The target was a DUF3006 domain-containing protein from unclassified Elusimicrobiota.

Target sequence: MQAIIDRIEDGKIAVINIIGGGKMSIPTKQFKFKIHEGMFLNIQFKPDKKAEEKQIKEIKSLQNELLNNGDGSIYQKKSAKT

Starting antibody Fv, with heavy and light chains each numbered sequentially: VH: QVQLVQSGAEVKKPGASVKVSCKASGYDFSKSFVHWVRQAPGQGLEWMGYILQKFKISKYNEKFRGKATMTSDTSASTAYMELSSLRSDDTAVYYCARLQFDEGDIDYWGQGTTVTVSS VL: DIVMTQSPSTLSASVGDRVTITCKASQDTNWNLAWYQQKPGKAPKLLISDDSQQESGVPSRFSGSGSGTEFTLTISSLQPDDFATYFCQQRLSRPGTFGQGTKLEIK

Here is the predicted structure of the unmutated complex.
Amino acid sequence: MQAIIDRIEDGKIAVINIIGGGKMSIPTKQFKFKIHEGMFLNIQFKPDKKAEEKQIKEIKSLQNELLNNGDGSIYQKKSAKT
Amino acid sequence: QVQLVQSGAEVKKPGASVKVSCKASGYDFSKSFVHWVRQAPGQGLEWMGYILQKFKISKYNEKFRGKATMTSDTSASTAYMELSSLRSDDTAVYYCARLQFDEGDIDYWGQGTTVTVSS
Amino acid sequence: DIVMTQSPSTLSASVGDRVTITCKASQDTNWNLAWYQQKPGKAPKLLISDDSQQESGVPSRFSGSGSGTEFTLTISSLQPDDFATYFCQQRLSRPGTFGQGTKLEIK
Repeated sequence: MQAIIDRIEDGKIAVINIIGGGKMSIPTKQFKFKIHEGMFLNIQFKPDKKAEEKQIKEIKSLQNELLNNGDGSIYQKKSAKT
Repeated sequence: QVQLVQSGAEVKKPGASVKVSCKASGYDFSKSFVHWVRQAPGQGLEWMGYILQKFKISKYNEKFRGKATMTSDTSASTAYMELSSLRSDDTAVYYCARLQFDEGDIDYWGQGTTVTVSS
Repeated sequence: DIVMTQSPSTLSASVGDRVTITCKASQDTNWNLAWYQQKPGKAPKLLISDDSQQESGVPSRFSGSGSGTEFTLTISSLQPDDFATYFCQQRLSRPGTFGQGTKLEIK
């Protein structure tokens, strides 16, 4: 989708208007290329499937640790804490 | 050929207004910014603002807010700058320009329009 | 506003001389520094963009250097056609401020 850099605030934040509506504020240091006010951009969003898979694996690993850290009874641990 | 041709010199009295035109050819006028720059006699260059009609964008140097009004007519490929409530210190040469945006592109400047404000 | 300060304001030199003109910005211009040549009664002509990118049709004796906040325009061997006024401009953010100019005069 097409966008334009509307302004650069304090030399540090690019305020980007998306053609058709929408706005983003992106730190200028995030760009690996020269930018300036009035620059047109082509923006693409892609799902980050690797990040999603990593997060799921971390949740499952934590769940397995909680289930394996005793006789597997999470109810007995909660009851002891009462 | 990309070319910017400005309207002729103007002599005005204080309090009047003036409208300078800038006719573009050789490129897609609707997709390019037109910048305005002034130069008072014997002085340096001063950026006034830019306009891009396709996206209804206009931005001004704060110094000229309320003094200058930039418009354009896409069907005529012409940008305009109107100066209101003229004073003697508005005497200057006024340039329109299509400044470089892409690698390998160059600046194109109008020939300048002299506006003289005298009583 | 990003303030652009040029030095010197006036420079006297002879044909064949090497000259340098400096431009200092009050903030990092992030590769958005341009140099212009202007002759009397004429519009400015772009010489250098993006700090050091020489424009098409500009003689090789013109070069730009520097980055961030300090920049130099160098003319390696002056020709008669080079006597003019030179301006730097930052193009990062509005207002797109110019330096006050450097008038290069024949000695």

All structures and binding effects described here, however plausible, are computed predictions and were not measured.

## Trial 1: light N30D, W31Y and N32R

Light N30D, W31Y and N32R altered CDR-L1. Asn30 had grazed target Lys34 and Ile35, Trp31 had rested on target Phe33 and Lys34, and Asn32 had touched target Lys34 while hydrogen-bonding to the Ile35 backbone. For this variant, predicted association was disfavored relative to the starting design, which served as the reference until a variant surpassed it. No reliable pose emerged, and the combination could not show which mutation was responsible.

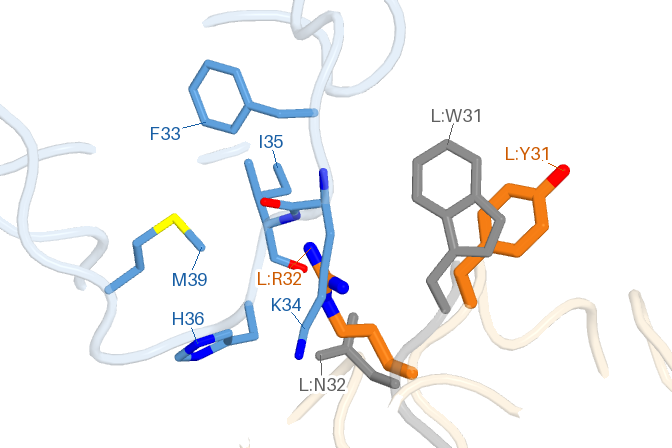
Light N32R and W31Y laid onto the reference pose near target Phe33 to His36, with old side chains gray, new ones orange and target residues blue. In every panel, a dashed line is a polar contact in that particular model; the text goes by what most predictions agree on, which may be fewer bonds.

## Trial 2: light W31Y

Light W31Y alone replaced the indole that lay against target Phe33 and Lys34. It appeared inconsequential for predicted binding and was not retained. Tyrosine kept the contact with target Lys34 but lost Phe33, suggesting that a smaller aromatic ring against the lysine was sufficient.

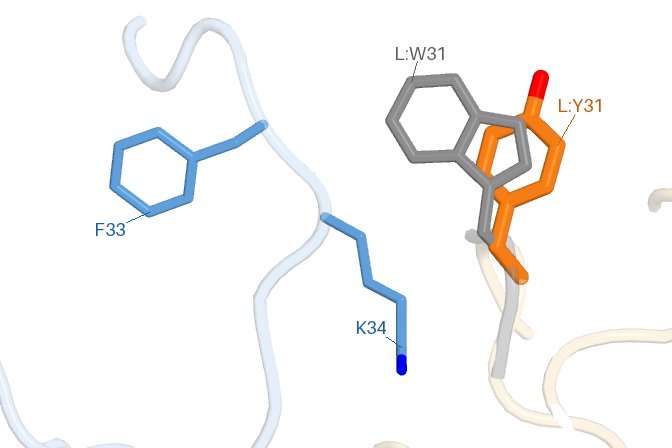
Light W31Y beside target Phe33 and Lys34.

## Trial 3: light L92P

Light L92P changed a CDR-L3 leucine that contacted target Ile8 and shared a main-chain hydrogen bond with target Glu37. Judged against the reference, it conferred diminished binding in the prediction. The binder could not be placed with confidence. Proline lacks an amide hydrogen and restricts the backbone, so it may have disturbed the pairing with Glu37.

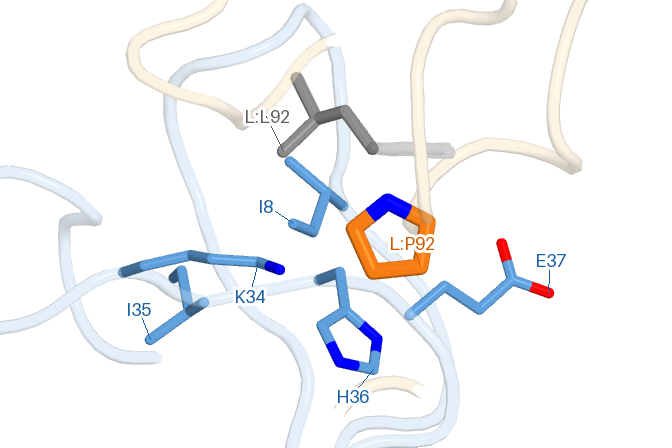
Light L92P superimposed on the reference pose near target Ile8, Ile35 and Glu37.

## Trial 4: light N32G

Light N32G removed the side chain that met target Lys34 and bonded to the Ile35 backbone. Under this mutation, the interface was predicted to become weaker. The pose was uncertain, but loss of the amide's hydrogen bond and added loop flexibility were both plausible causes.

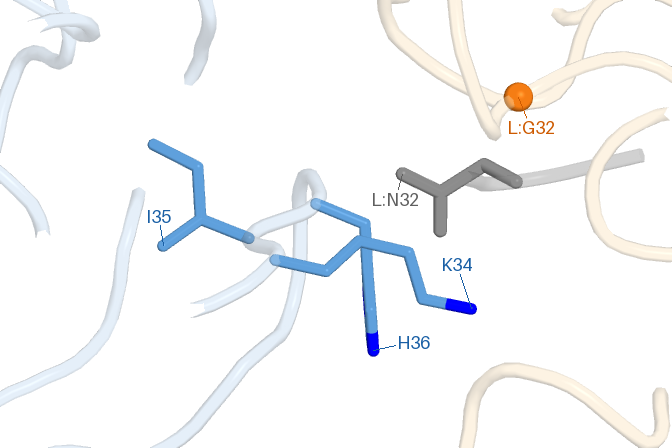
Light N32G with target Lys34, Ile35 and His36.

## Trial 5: heavy L52F and F101N, light L92Y

Heavy L52F and F101N were combined with light L92Y. Heavy Leu52 had rested on target Phe40, heavy Phe101 had brushed target His36, and light Leu92 had engaged target Ile8 and the Glu37 backbone. The variant showed a predicted gain in affinity and became the reference.

Heavy Phe52 stayed on target Phe40, now joined by heavy Phe33, while heavy Asn101 made no lasting contact. Light Tyr92 preserved the leucine's interactions, reached target Gly11 and Ile35, and hydrogen-bonded to the Gly11 backbone. The larger, hydroxyl-bearing side chain and the aromatic cluster around Phe40 may both have helped, although no mutation was isolated.

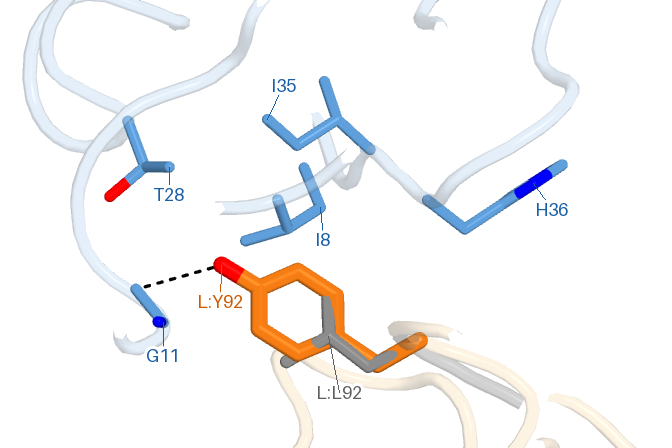
Light L92Y among target Ile8, Gly11, Ile35 and His36.

## Trial 6: light S93N

Light S93N replaced a serine lying against target Ile8. For the binder carrying it, computed association was favored over the reference, and the mutation was carried forward. Asn93 kept that contact and added a hydrogen bond to the Ile8 backbone, probably because its amide reached farther than the hydroxyl. This apparently outweighed light Tyr92 losing its packing against target Gly11 and light Arg94 approaching the similarly charged target Arg7.

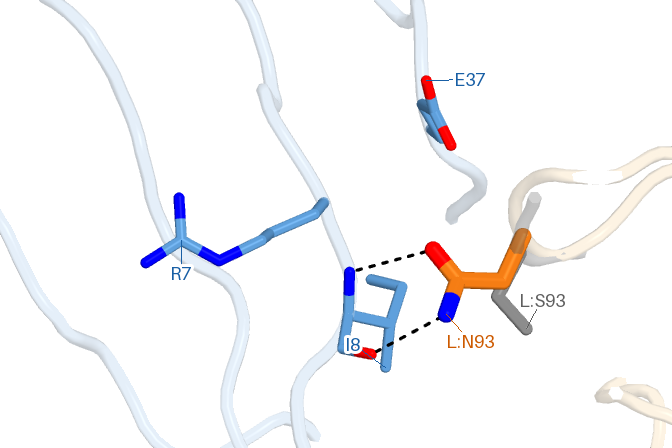
Light S93N near target Arg7, Ile8 and Glu37.

## Trial 7: heavy F55V, light Y92D

Heavy F55V and light Y92D replaced two aromatic residues. Phe55 had covered target Gln2, Ile19 and Phe40, while Tyr92 had contacted target Ile8, Ile35 and His36 and paired with the Glu37 backbone. The combination appeared strongly detrimental to predicted binding. No dependable pose was obtained. Valine offers less nonpolar surface, and aspartate would bring a charge beside two isoleucines, so either could have contributed.

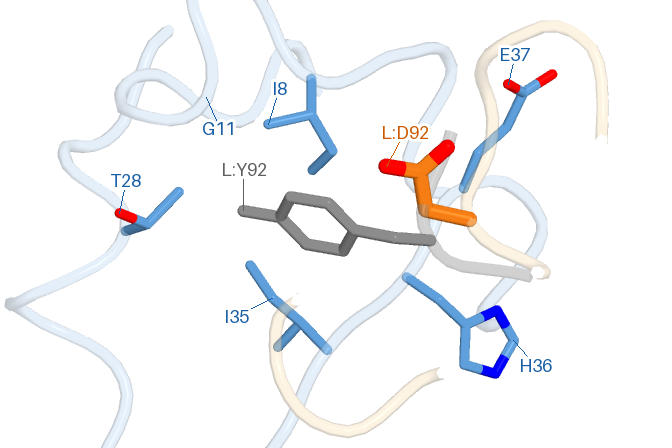
Light Y92D overlaid on the reference pose beside target Ile8, Ile35, His36 and Glu37.

## Trial 8: heavy F33A, light N32A and N93W

Heavy F33A accompanied light N32A and N93W. Heavy Phe33 had lain against target Gly38 and Phe40. Light Asn32 had touched target His36 and bonded to the Ile35 backbone, and light Asn93 had contacted target Ile8 and bonded to its backbone. Judged against the reference, the set conferred greatly diminished binding in the model. The binding geometry was unresolved. The alanines presumably sacrificed packing and hydrogen bonding, while tryptophan may have been too bulky for its site.

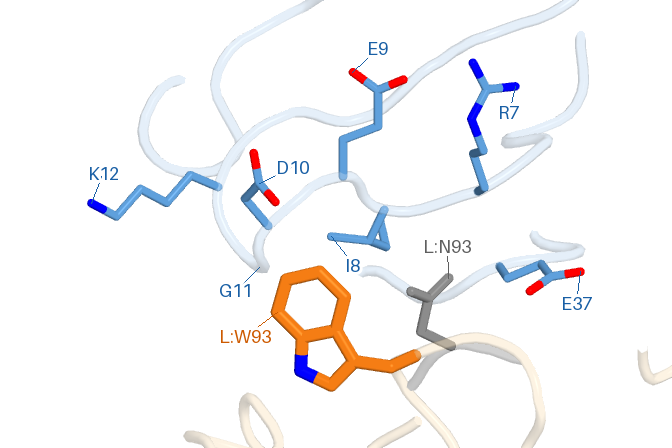
Light N93W placed on the reference pose alongside target Arg7 to Lys12 and Glu37.

## Trial 9: light N30E and N93R

Light N30E and N93R introduced charges where Asn30 had skimmed target Lys34 and Ile35 and where Asn93 had bonded to the target Ile8 backbone. Under these mutations, the interface was expected to become much weaker. Without a trustworthy pose, the cause remained open. Arginine may have forfeited the backbone bond and been repelled by target Arg7, but an effect of the glutamate could not be excluded.

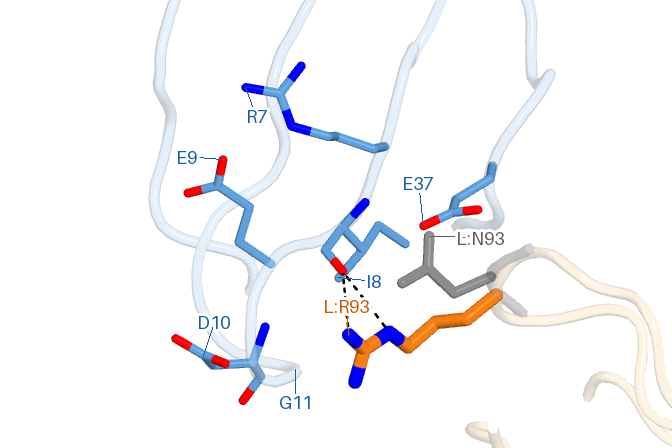
Light N93R near target Arg7 to Gly11 and Glu37.

## Trial 10: heavy F33I, Y50V and D102L

Heavy F33I, Y50V and D102L affected all three heavy-chain CDRs. Phe33 had contacted target Gly38 and Phe40, while Tyr50 and Asp102 had touched and hydrogen-bonded to target Glu37 and His36, respectively. The variant showed a large predicted loss in affinity. Its position on the target could not be established. Aliphatic side chains cannot supply those hydrogen bonds or a flat aromatic face, which offered a likely explanation for the set as a whole.

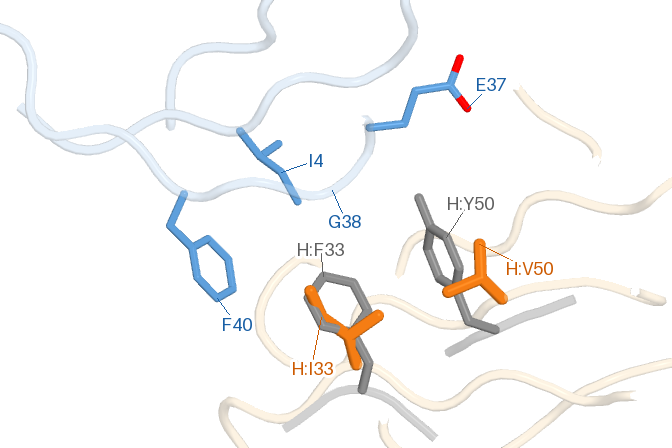
Heavy F33I and Y50V with target Ile4, Glu37, Gly38 and Phe40.

## Trial 11: heavy F52L, light N30D and R94S

Heavy F52L was tested with light N30D and R94S. Phe52 had rested on target Phe40, and Asn30 had lightly touched target Lys34 and Ile35. Arg94 had engaged target Glu37 through packing, a salt bridge and its own backbone, and had bonded to the target Asp6 backbone near Arg7. Predicted association was on par with the reference, which was kept.

Heavy Leu52 still met target Phe40, and light Asp30 contacted target Lys34 and bonded to the Ile35 backbone. Light Ser94 hydrogen-bonded to target Glu37 through both backbone and side chain, while heavy Lys59 gained contacts with target Asp6 and Glu37. These additions may have balanced the lost salt bridge and reduced packing against target Gln2, Ile8 and Phe40.

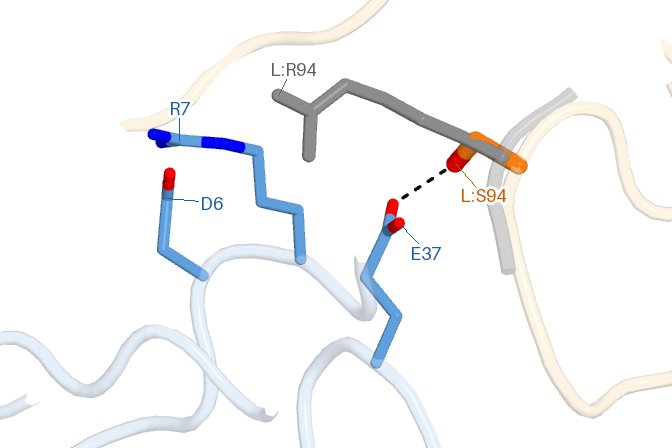
Light R94S beside target Asp6, Arg7 and Glu37.

## Trial 12: heavy N101F, light G96Y

Heavy N101F and light G96Y placed rings at two positions that had lacked persistent target contact. The pair appeared beneficial to predicted binding, and the variant became the reference. The restored heavy Phe101 lay against target His36 and bonded through its backbone to target Lys34. Light Tyr96 hydrogen-bonded to the backbone of target Glu37, a residue that light Asn93 now also engaged. Meanwhile, heavy Tyr50 released Glu37 and heavy Phe33 left target Gly38. A closer fit around the target's Lys34 to Glu37 loop was the probable benefit, though neither mutation could be credited alone.

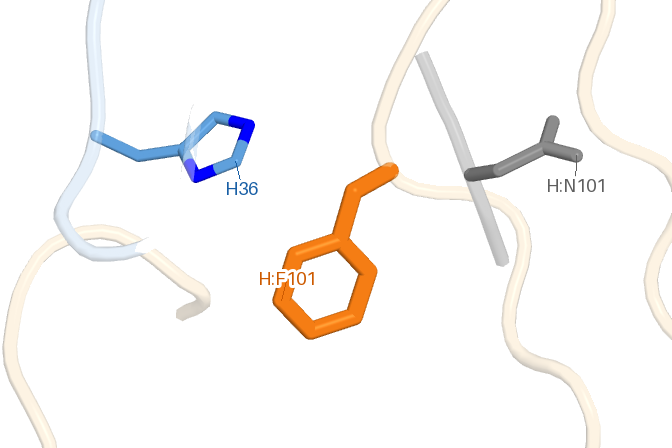
Heavy N101F next to target His36.

## Trial 13: heavy F101Y and D102L

Heavy F101Y and D102L changed neighboring residues that both contacted target His36. Asp102 had also hydrogen-bonded to that histidine, and the Phe101 backbone to target Lys34. Judged against the reference, the pair conferred sharply diminished predicted binding. Tyr101 instead lay against target Phe40 and bonded to its backbone, while Leu102 found no stable partner. Although light Asn32 gained contact with target His36, CDR-H3 had let go of this loop, which probably accounted for the decline.

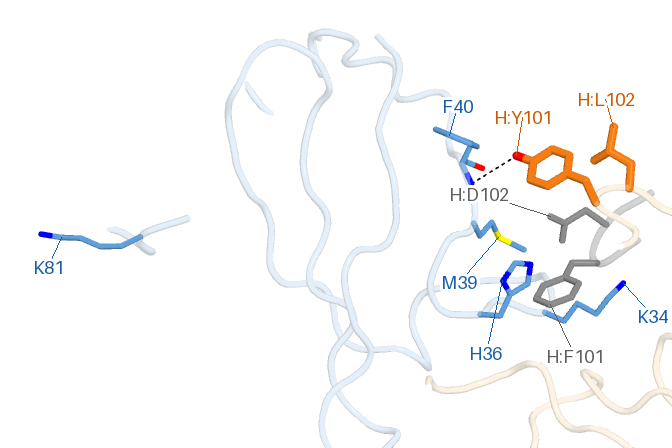
Heavy F101Y and D102L among target Lys34, His36, Met39 and Phe40.

## Trial 14: heavy D102R

Heavy D102R reversed the charge of the residue that touched and hydrogen-bonded to target His36. Under this mutation, the modelled interface became weaker. Arg102 made no sustained contact, and the backbone bond from heavy Phe101 to target Lys34 disappeared. A short carboxylate seemed better suited to accepting a hydrogen bond from the histidine than a long, positive side chain.

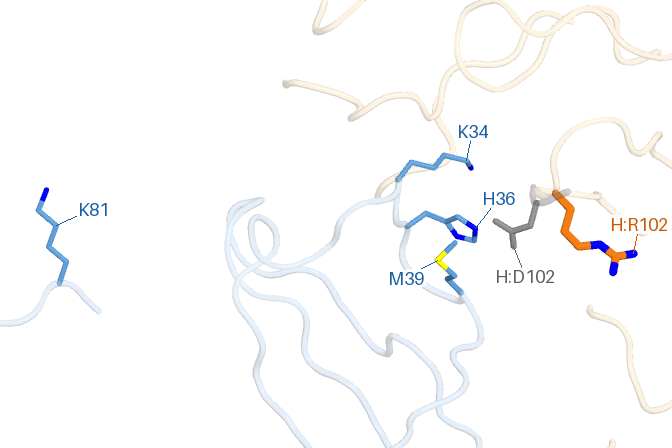
Heavy D102R near target Lys34, His36, Met39 and Lys81.

## Trial 15: light D50H

Light D50H replaced the CDR-L2 aspartate that lay against target Lys34 in a salt bridge. The variant showed essentially no change in predicted affinity and was not adopted. His50 did not consistently reach the target, and heavy Phe101 lost its backbone bond to Lys34. These losses did not explain the neutral result, although salt bridges can contribute little once the cost of shedding water is paid.

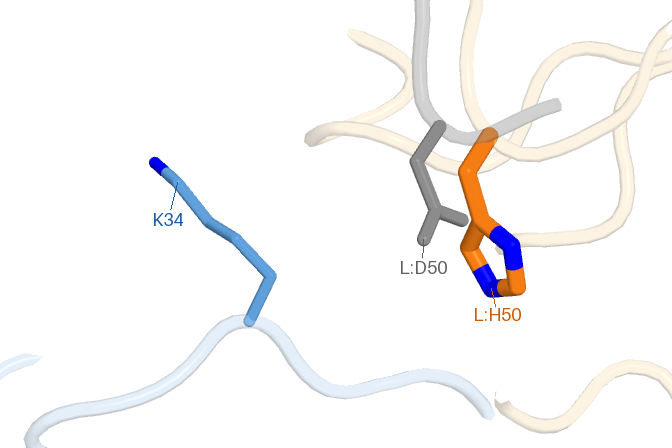
Light D50H with target Lys34.

## Trial 16: light D51I, R91G and Y96G

Light D51I, R91G and Y96G were made together. Asp51 had no regular target contact, Arg91 had only brushed target His36, and Tyr96 had bonded to the target Glu37 backbone. The set appeared highly detrimental to computed binding. No convincing pose was found. Beyond removing the tyrosine's bond, the glycines may have loosened CDR-L3, and the part played by D51I was unknown.

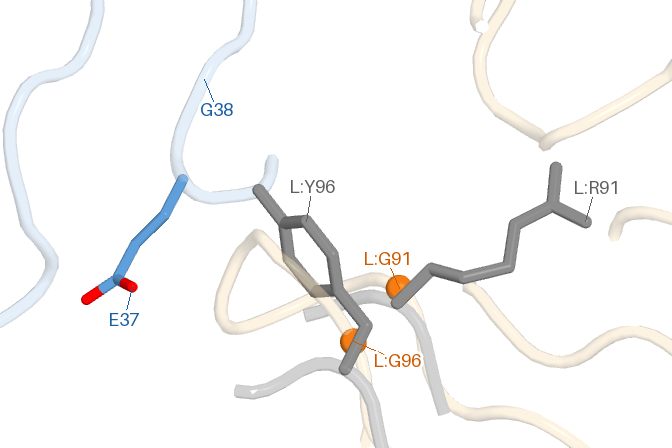
Light Y96G and R91G mapped onto the reference pose near target Glu37 and Gly38.

## Trial 17: light N32R

Light N32R alone replaced the asparagine bonded to the target Ile35 backbone. Judged against the reference, it conferred much poorer predicted binding. Arg32 rested on target His36, and light Asn30 took over the bond to Ile35, while light Asp50 and the heavy Phe101 backbone disengaged from target Lys34. Because similar Lys34 losses had been tolerated in trial 15, the likelier cause was removal of the compact, well-placed amide, in agreement with the result for N32G.

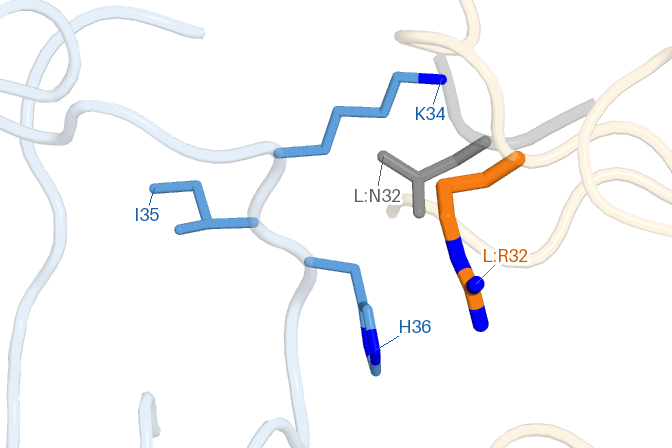
Light N32R beside target Lys34, Ile35 and His36.

## The resulting design and the target's preferences

The best design was that of trial 12, which differed from the start by heavy L52F and light L92Y, S93N and G96Y. It ranked far above the start in predicted binding, and its interface was modelled with moderate confidence.

Final sequence: VH: QVQLVQSGAEVKKPGASVKVSCKASGYDFSKSFVHWVRQAPGQGLEWMGYIFQKFKISKYNEKFRGKATMTSDTSASTAYMELSSLRSDDTAVYYCARLQFDEGDIDYWGQGTTVTVSS VL: DIVMTQSPSTLSASVGDRVTITCKASQDTNWNLAWYQQKPGKAPKLLISDDSQQESGVPSRFSGSGSGTEFTLTISSLQPDDFATYFCQQRYNRPYTFGQGTKLEIK

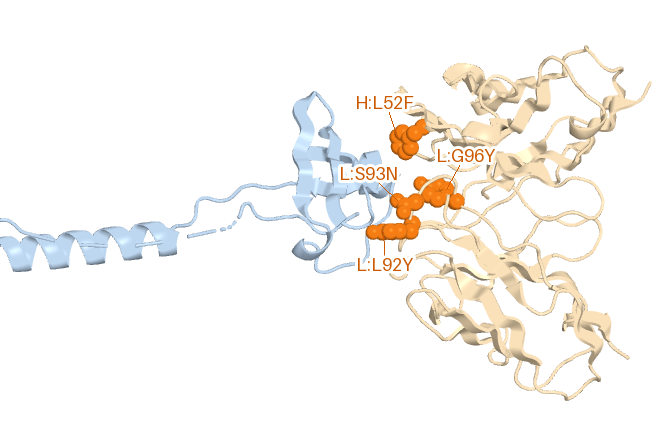
The whole final complex, with the target pale blue, the binder pale orange and side chains that differ from the start as orange spheres.

The predictions favored a binder that hydrogen-bonded to the target's backbone at Ile8 and along the Lys34 to Glu37 loop, with aromatic rings covering the adjacent surface. Single mutations gave the clearest support to short polar side chains: asparagine at light 32 for target Ile35, asparagine at light 93 for target Ile8, and aspartate at heavy 102 for target His36. Combined mutations supported tyrosine at light 92 and 96 and phenylalanine at heavy 101, along with hydrophobic packing around target Phe40 from heavy 33, 52 and 55.

The predictions tolerated tyrosine at light 31, histidine at light 50 and, within a combination, serine at light 94, so the salt bridges at the latter two positions seemed dispensable. They disfavored glycine or arginine at light 32, proline at light 92 and arginine at heavy 102, as well as combinations that stripped aromatic rings from heavy 33 or 55 or light 92 or 96, or put bulky residues at light 93.